# An antibody against a molybdopterin synthase sulfur carrier subunit

A lysine on one of the target's helices sits among three acidic side chains of the starting antibody, making it the landmark of this site. The target is the molybdopterin synthase sulfur carrier subunit from unclassified Alphaproteobacteria, and the binder is an antibody Fv. All structures and effects described here are computed predictions, not measurements.

Target sequence: MNITIQFYGAFRKLGSSQRITCESPSSIAQIKSVLSSILGEGHKALIKDSVMANDTDILPNDYILMKDCTLSILPPVCGG

Starting antibody: VH: EVQLEQSGAELMKPGASVKISCKATGYDEDLVVSEWIKQRPGHSLEWIGEIDLVEGFTYYNEKVKGKVTFTADASSNTAYMQLSSLTSEDSAVYYCARHNDDSDYWGQGTTLTVSS VL: DIELTQSPATLSVTPGDSVSLSCRASQSVGDLLHWYQQKSHESPRLLIKYASTLASGIPSRFSGSGSGTDFTLSINSVETEDFGVYFCQQDTLYSSTFGGGTKLDIK

Computed backbone of the complex, before any changes:
Amino acid sequence: MNITIQFYGAFRKLGSSQRITCESPSSIAQIKSVLSSILGEGHKALIKDSVMANDTDILPNDYILMKDCTLSILPPVCGG
Amino acid sequence: EVQLEQSGAELMKPGASVKISCKATGYDEDLVVSEWIKQRPGHSLEWIGEIDLVEGFTYYNEKVKGKVTFTADASSNTAYMQLSSLTSEDSAVYYCARHNDDSDYWGQGTTLTVSS
Amino acid sequence: DIELTQSPATLSVTPGDSVSLSCRASQSVGDLLHWYQQKSHESPRLLIKYASTLASGIPSRFSGSGSGTDFTLSINSVETEDFGVYFCQQDTLYSSTFGGGTKLDIK
């Protein structure tokens, strides 16, 4: 299945979005792992701490995706 | 093909302000964060900060706090950097850059000379 | 603040020599370490991203290695167009730091 991840906040330095291909079904945790391998393993902690959402809900790491969709990734607020 | 075109060289007096522009041509919606980098002669590259031209978020190097202000015009795909209260330490070449995970683009540089 | 220390500051070589340039970070940066080349009177050019991935259009004589705090840029059989200054950069997406540079000079 094809997942489009729209970038927000600090992720926008890497572009506006990232398309990934993964097996159906996949969890949000698995999506984050695939995204980390694409964007660089050094971003893994940032991605792990980031929020994934669809149009209506924040999706927890154990949430299961079964079909093509568009998600948003939002990084944690950077403490100053 | 994306190109970054910076405004021309500036000769300024101490205490003045200057505004440097960076226009992207060959628009790519994935290249919306403009970085700014300073290079004094004989010195390394120094990251000044960045601006998201669409959402307007800015991040500044703490070392330039109060010196630098970023603005942008998303409709013309142009980022601006204003330097205030100029001193001789502000004399440098200033670069804008944009990149995503796949691409790296740099402007040609803008030479700022601050001379009494 | 993360500091990047590059060594040597200057390296004088003859075309055809192979060289290694060092970058050390004051704390771990994972693989978020990039290498740039800057020739006289030019803008910097990305060579290596994420410690070891060759950027598009960059000759295969360039390679990068390392993770965490110790990183190396290698140039196998230096060519005359390779003379210039080499910078390492770390980038957390919120901030960035460059090393002091290594100047590659003709001997």

Residues are numbered sequentially along each chain, not by an antibody convention. The lysine is target K13, which forms salt bridges with heavy-chain E35 and E50 and light-chain D91. Beside it, target R12 pairs with heavy-chain D52. Each variant is built on, and compared with, the best design so far.

## The faces around target A10, K13 and H43

Q: What does light-chain Y94L in CDR-L3 do?

A: Predicted binding is essentially unchanged. Tyrosine packs against target A10 and C78 and hydrogen-bonds to the P76 backbone, while leucine keeps A10 and reaches L46 and V77. Gains and losses elsewhere may also offset each other. Tyrosine stays.

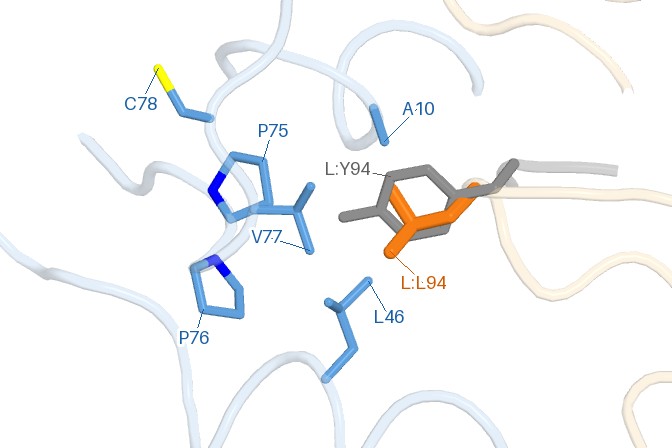
Light-chain Y94L near target A10, L46 and P75 to C78, with the old side chain gray, the new one orange and target residues blue. The close-ups each come from a single predicted structure, whose polar contacts are dashed; only those that persist from model to model count as bonds in the text.

Q: How does heavy-chain V33E in CDR-H1 fare?

A: Predicted affinity falls. Valine rests against target R12 and K13, but the glutamate variant cannot be placed reliably. Another negative charge may crowd the acids already there, so valine is retained.

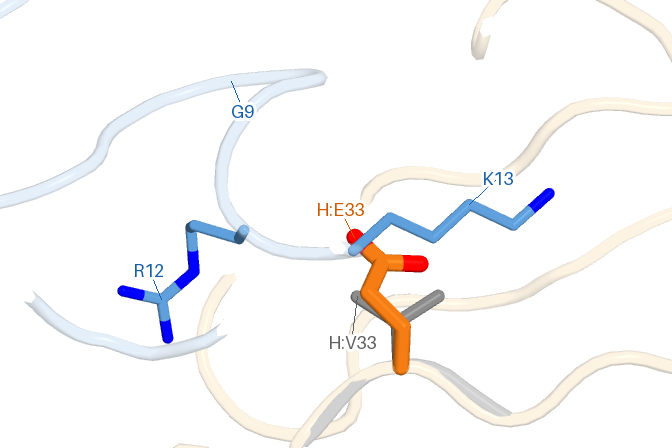
Heavy-chain V33E, overlaid on the earlier pose, beside target G9, R12 and K13.

Q: What happens with light-chain L32K in CDR-L1?

A: It is predicted to diminish binding and is dropped. Leucine lies against target G42 and H43; with lysine, the binding arrangement becomes uncertain. This patch may prefer a nonpolar partner.

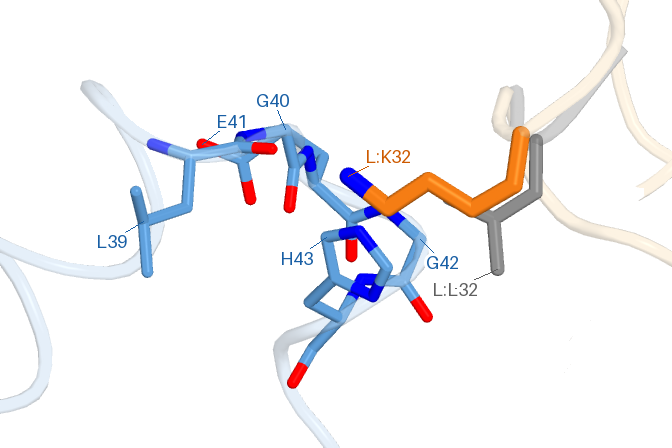
Light-chain L32K, overlaid on the earlier pose, near target L39 to H43.

Q: What about heavy-chain D30A together with light-chain D31G/D91G?

A: Predicted binding is reduced, and all three aspartates stay. Heavy-chain D30 hydrogen-bonds to target S16, light-chain D31 to the target's E41 and G42 backbone, and light-chain D91 pairs with target K13. The replacements lack those polar groups and yield no dependable model, but no single mutation can be blamed.

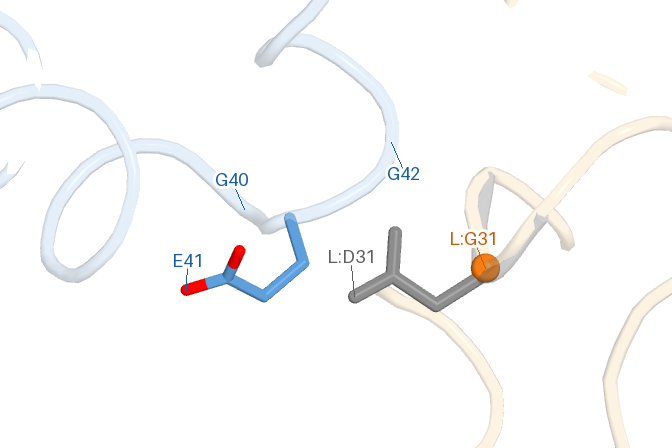
Light-chain D31G, overlaid on the earlier pose, beside target G40, E41 and G42.

Q: How does light-chain L32Q compare?

A: Predicted affinity falls, with no trustworthy geometry to replace leucine's packing on target G42 and H43. Glutamine is neutral, so lysine's charge is probably not the whole explanation: both are polar substitutes for a hydrophobic residue. Leucine remains.

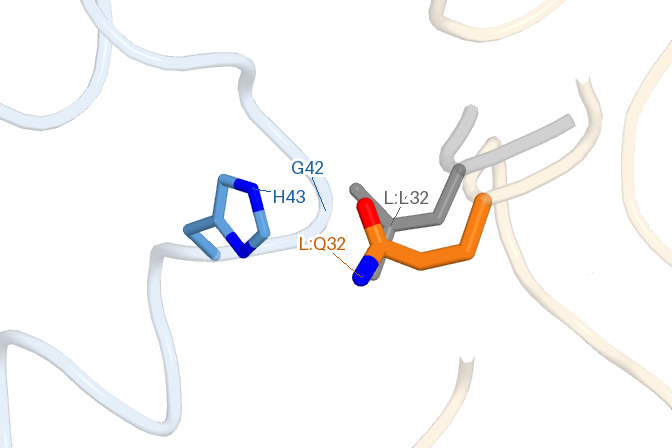
Light-chain L32Q, overlaid on the earlier pose, next to target G42 and H43.

## The CDR3 loops and their neighbors

Q: What does heavy-chain D101N in CDR-H3 do?

A: Predicted binding is improved, and the mutation is carried forward. The backbone-to-backbone hydrogen bond with target L14 persists, while asparagine adds a hydrogen bond to the target's I38 backbone and packs against L39. Its amide can donate to a backbone carbonyl, which a charged aspartate cannot, a likely reason for the gain.

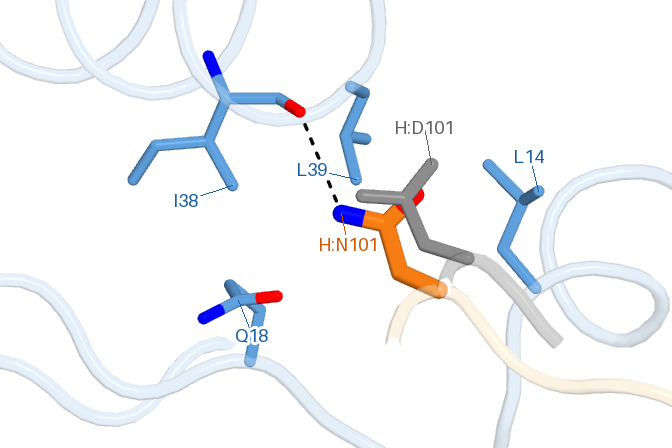
Heavy-chain D101N among target L14, Q18, I38 and L39.

Q: What follows from light-chain Y94N?

A: Binding is predicted to diminish, so tyrosine stays. It packs against target A10 and C78, whereas the asparagine variant has no reliable placement. Since leucine is tolerated, this position probably needs nonpolar bulk more than an aromatic ring.

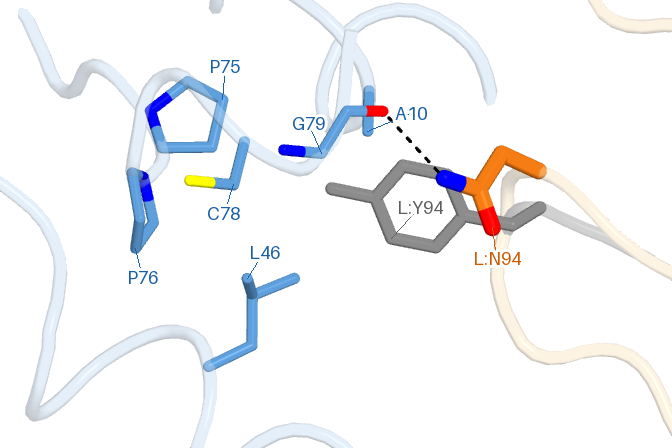
Light-chain Y94N near target A10, L46, P75, P76, C78 and G79.

Q: How do heavy-chain D52S/N101G and light-chain D31E fare together?

A: Predicted affinity falls sharply, and the set is discarded. Serine cannot make D52's salt bridge to target R12, and glycine lacks the side chain that meets target I38 and L39. Glutamate lengthens a residue fitted against target G40 to G42. Any could contribute, and the modelled complex is too uncertain to show new contacts.

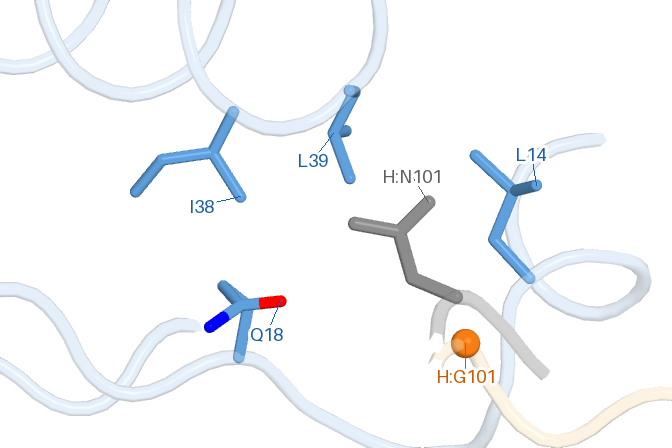
Heavy-chain N101G, overlaid on the earlier pose, near target L14, Q18, I38 and L39.

## Around target R12, K13 and H43

Q: What is the effect of heavy-chain V32P in CDR-H1?

A: It is predicted to boost binding and is kept. Valine packs against target R12, and proline reaches both R12 and G15, although light-chain Y94 loses touch with target C78. The compact ring may fit this surface better and stiffen the loop.

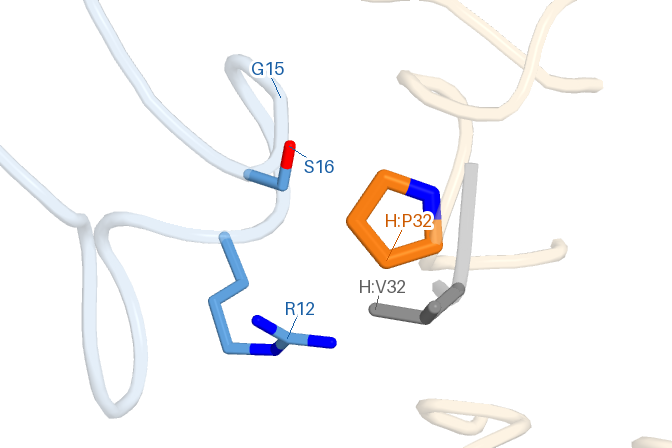
Heavy-chain V32P beside target R12, G15 and S16.

Q: What does light-chain T92D in CDR-L3 do?

A: Predicted affinity rises, and aspartate is adopted. Both residues only graze target H43, and heavy-chain D52 loses some packing against target R12. The contacts do not explain the improvement.

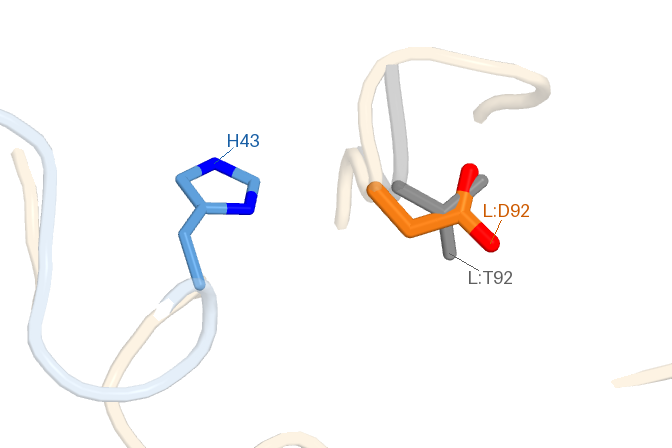
Light-chain T92D near target H43.

Q: What about heavy-chain Y59W in CDR-H2?

A: Predicted binding is about the same. Neither ring holds a consistent contact with the target. Heavy-chain D52 gains packing on target R12, and light-chain Y94 on target L46, without clear benefit. Tyrosine remains.

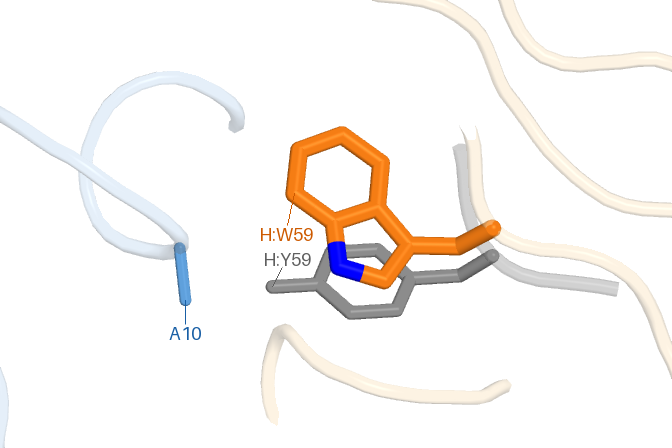
Heavy-chain Y59W near target A10.

Q: How does light-chain D91E in CDR-L3 fare?

A: Predicted binding is reduced, so aspartate stays. It packs against target K13 and forms a salt bridge, while glutamate only brushes the lysine. The charge is identical, which suggests that the extra methylene puts the carboxylate out of position.

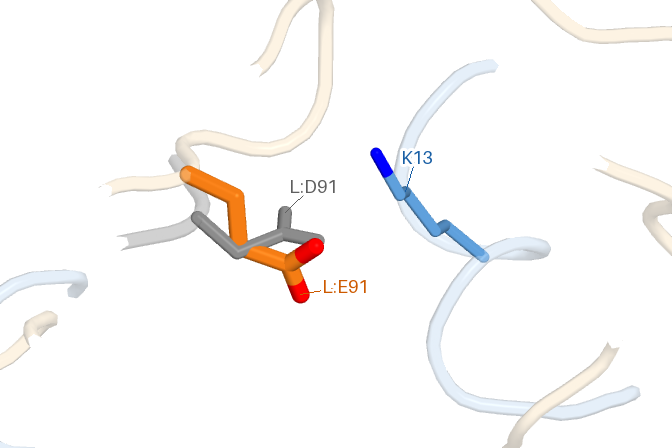
Light-chain D91E beside target K13.

## The rim of the interface

Q: What happens with heavy-chain E29K/D102Y and light-chain A55M?

A: Predicted affinity rises, and all three are carried forward. None of the original residues contacts the target consistently. Now heavy-chain Y102 hydrogen-bonds to target Q18, heavy-chain K29 grazes target S16, and light-chain M55 still has no stable contact. Packing also shifts elsewhere. Tyrosine's longer reach is a plausible contributor, but no variant isolates it.

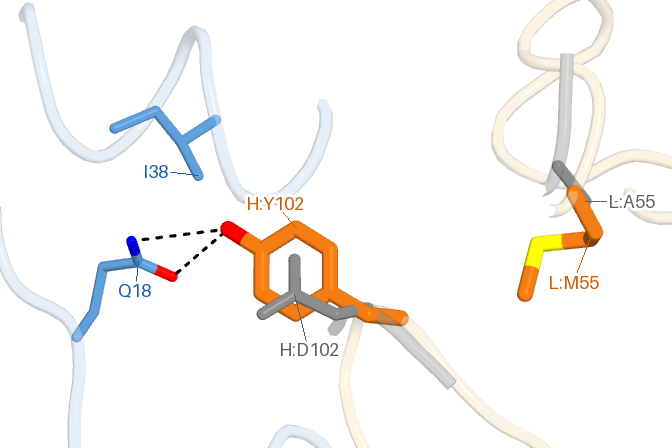
Heavy-chain D102Y and light-chain A55M, shown with target Q18 and I38.

Q: What does heavy-chain D104G in CDR-H3 do?

A: Predicted binding is essentially unchanged. Neither residue engages the target, so removing the charge appears to matter little. Aspartate is retained.

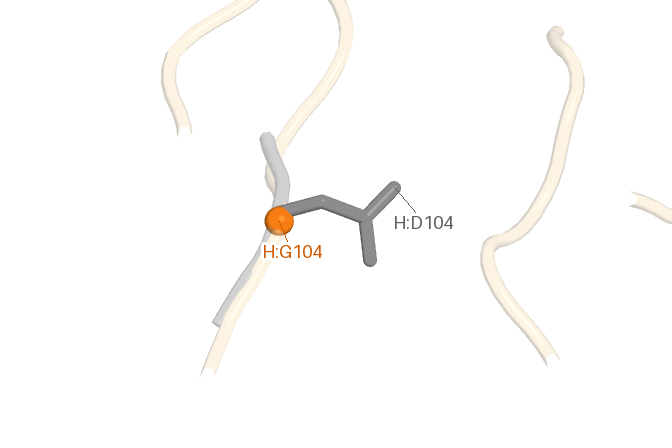
Heavy-chain D104G, with no target residue close enough to draw.

Q: What about heavy-chain L31V in CDR-H1?

A: Predicted affinity holds about level, and leucine stays. Although its neighbors touch the target, this position has no lasting contact with either side chain.

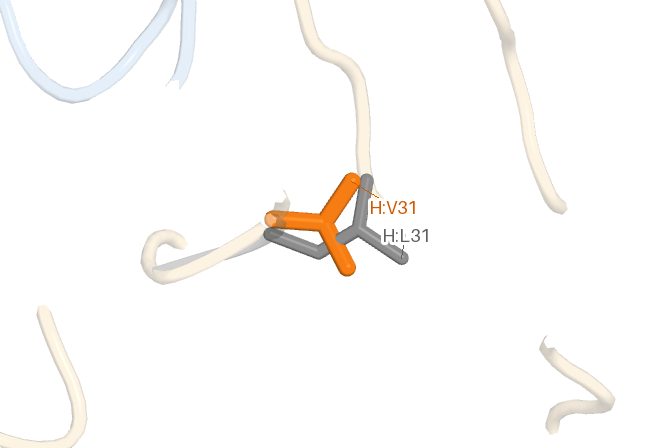
Heavy-chain L31V, with no target residue within drawing range.

Q: How does heavy-chain S103Q in CDR-H3 compare?

A: Binding is predicted to stay much the same, so serine remains. Neither residue keeps contact with the target, while light-chain Y94 trades packing on target L46 for G80.

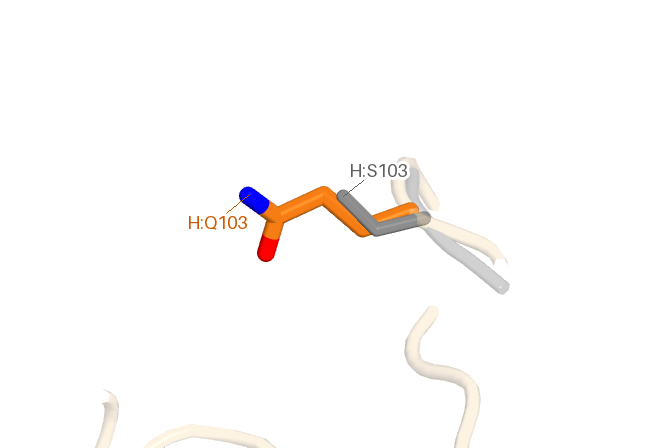
Heavy-chain S103Q, with no target residue near enough to show.

## The whole interface

The best design overall carries heavy-chain E29K/V32P/D101N/D102Y and light-chain A55M/T92D. Its predicted binding is greatly improved over the start, and its interface is modelled with confidence.

Final antibody: VH: EVQLEQSGAELMKPGASVKISCKATGYDKDLPVSEWIKQRPGHSLEWIGEIDLVEGFTYYNEKVKGKVTFTADASSNTAYMQLSSLTSEDSAVYYCARHNNYSDYWGQGTTLTVSS VL: DIELTQSPATLSVTPGDSVSLSCRASQSVGDLLHWYQQKSHESPRLLIKYASTLMSGIPSRFSGSGSGTDFTLSINSVETEDFGVYFCQQDDLYSSTFGGGTKLDIK

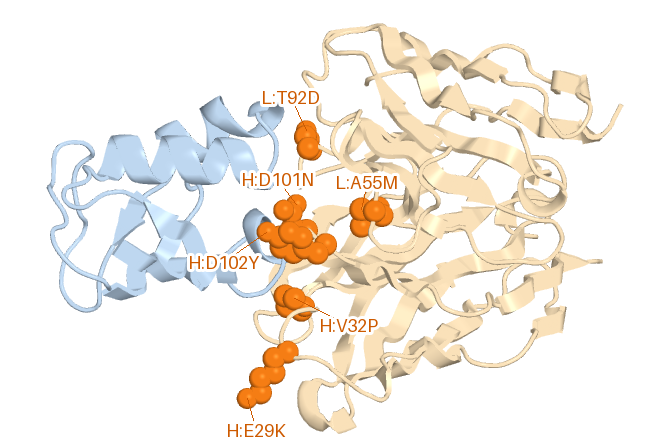
The final complex, with the target pale blue, the binder pale orange and side chains that differ from the start as orange spheres.

The predictions favor acidic partners for the target's basic pair: heavy-chain E35 and E50 and light-chain D91 around K13, and heavy-chain D52 and E55 at R12. Of these, only D91 is varied alone, and the shorter aspartate is preferred.

They also favor nonpolar packing alongside those charges. Heavy-chain P32 and V33 lie against target R12, light-chain L32 covers target G42 and H43, and light-chain L93 spans target A10, F11, K13, L14 and H43. Light-chain position 94 takes tyrosine or leucine against target A10.

Hydrogen bonds complete the modelled interface: heavy-chain N101 to the target's L14 and I38 backbone, heavy-chain D30 to target S16, heavy-chain Y102 to target Q18, and light-chain D31 and Y50 to the target backbone between L39 and G42. Light-chain D92 is favored for reasons that remain unclear.

The predictions argue against glutamate at heavy-chain 33 or light-chain 91, lysine or glutamine at light-chain 32, asparagine at light-chain 94, and stripping several polar contacts at once. The changes tried at heavy-chain 31, 59, 103 and 104 make little predicted difference.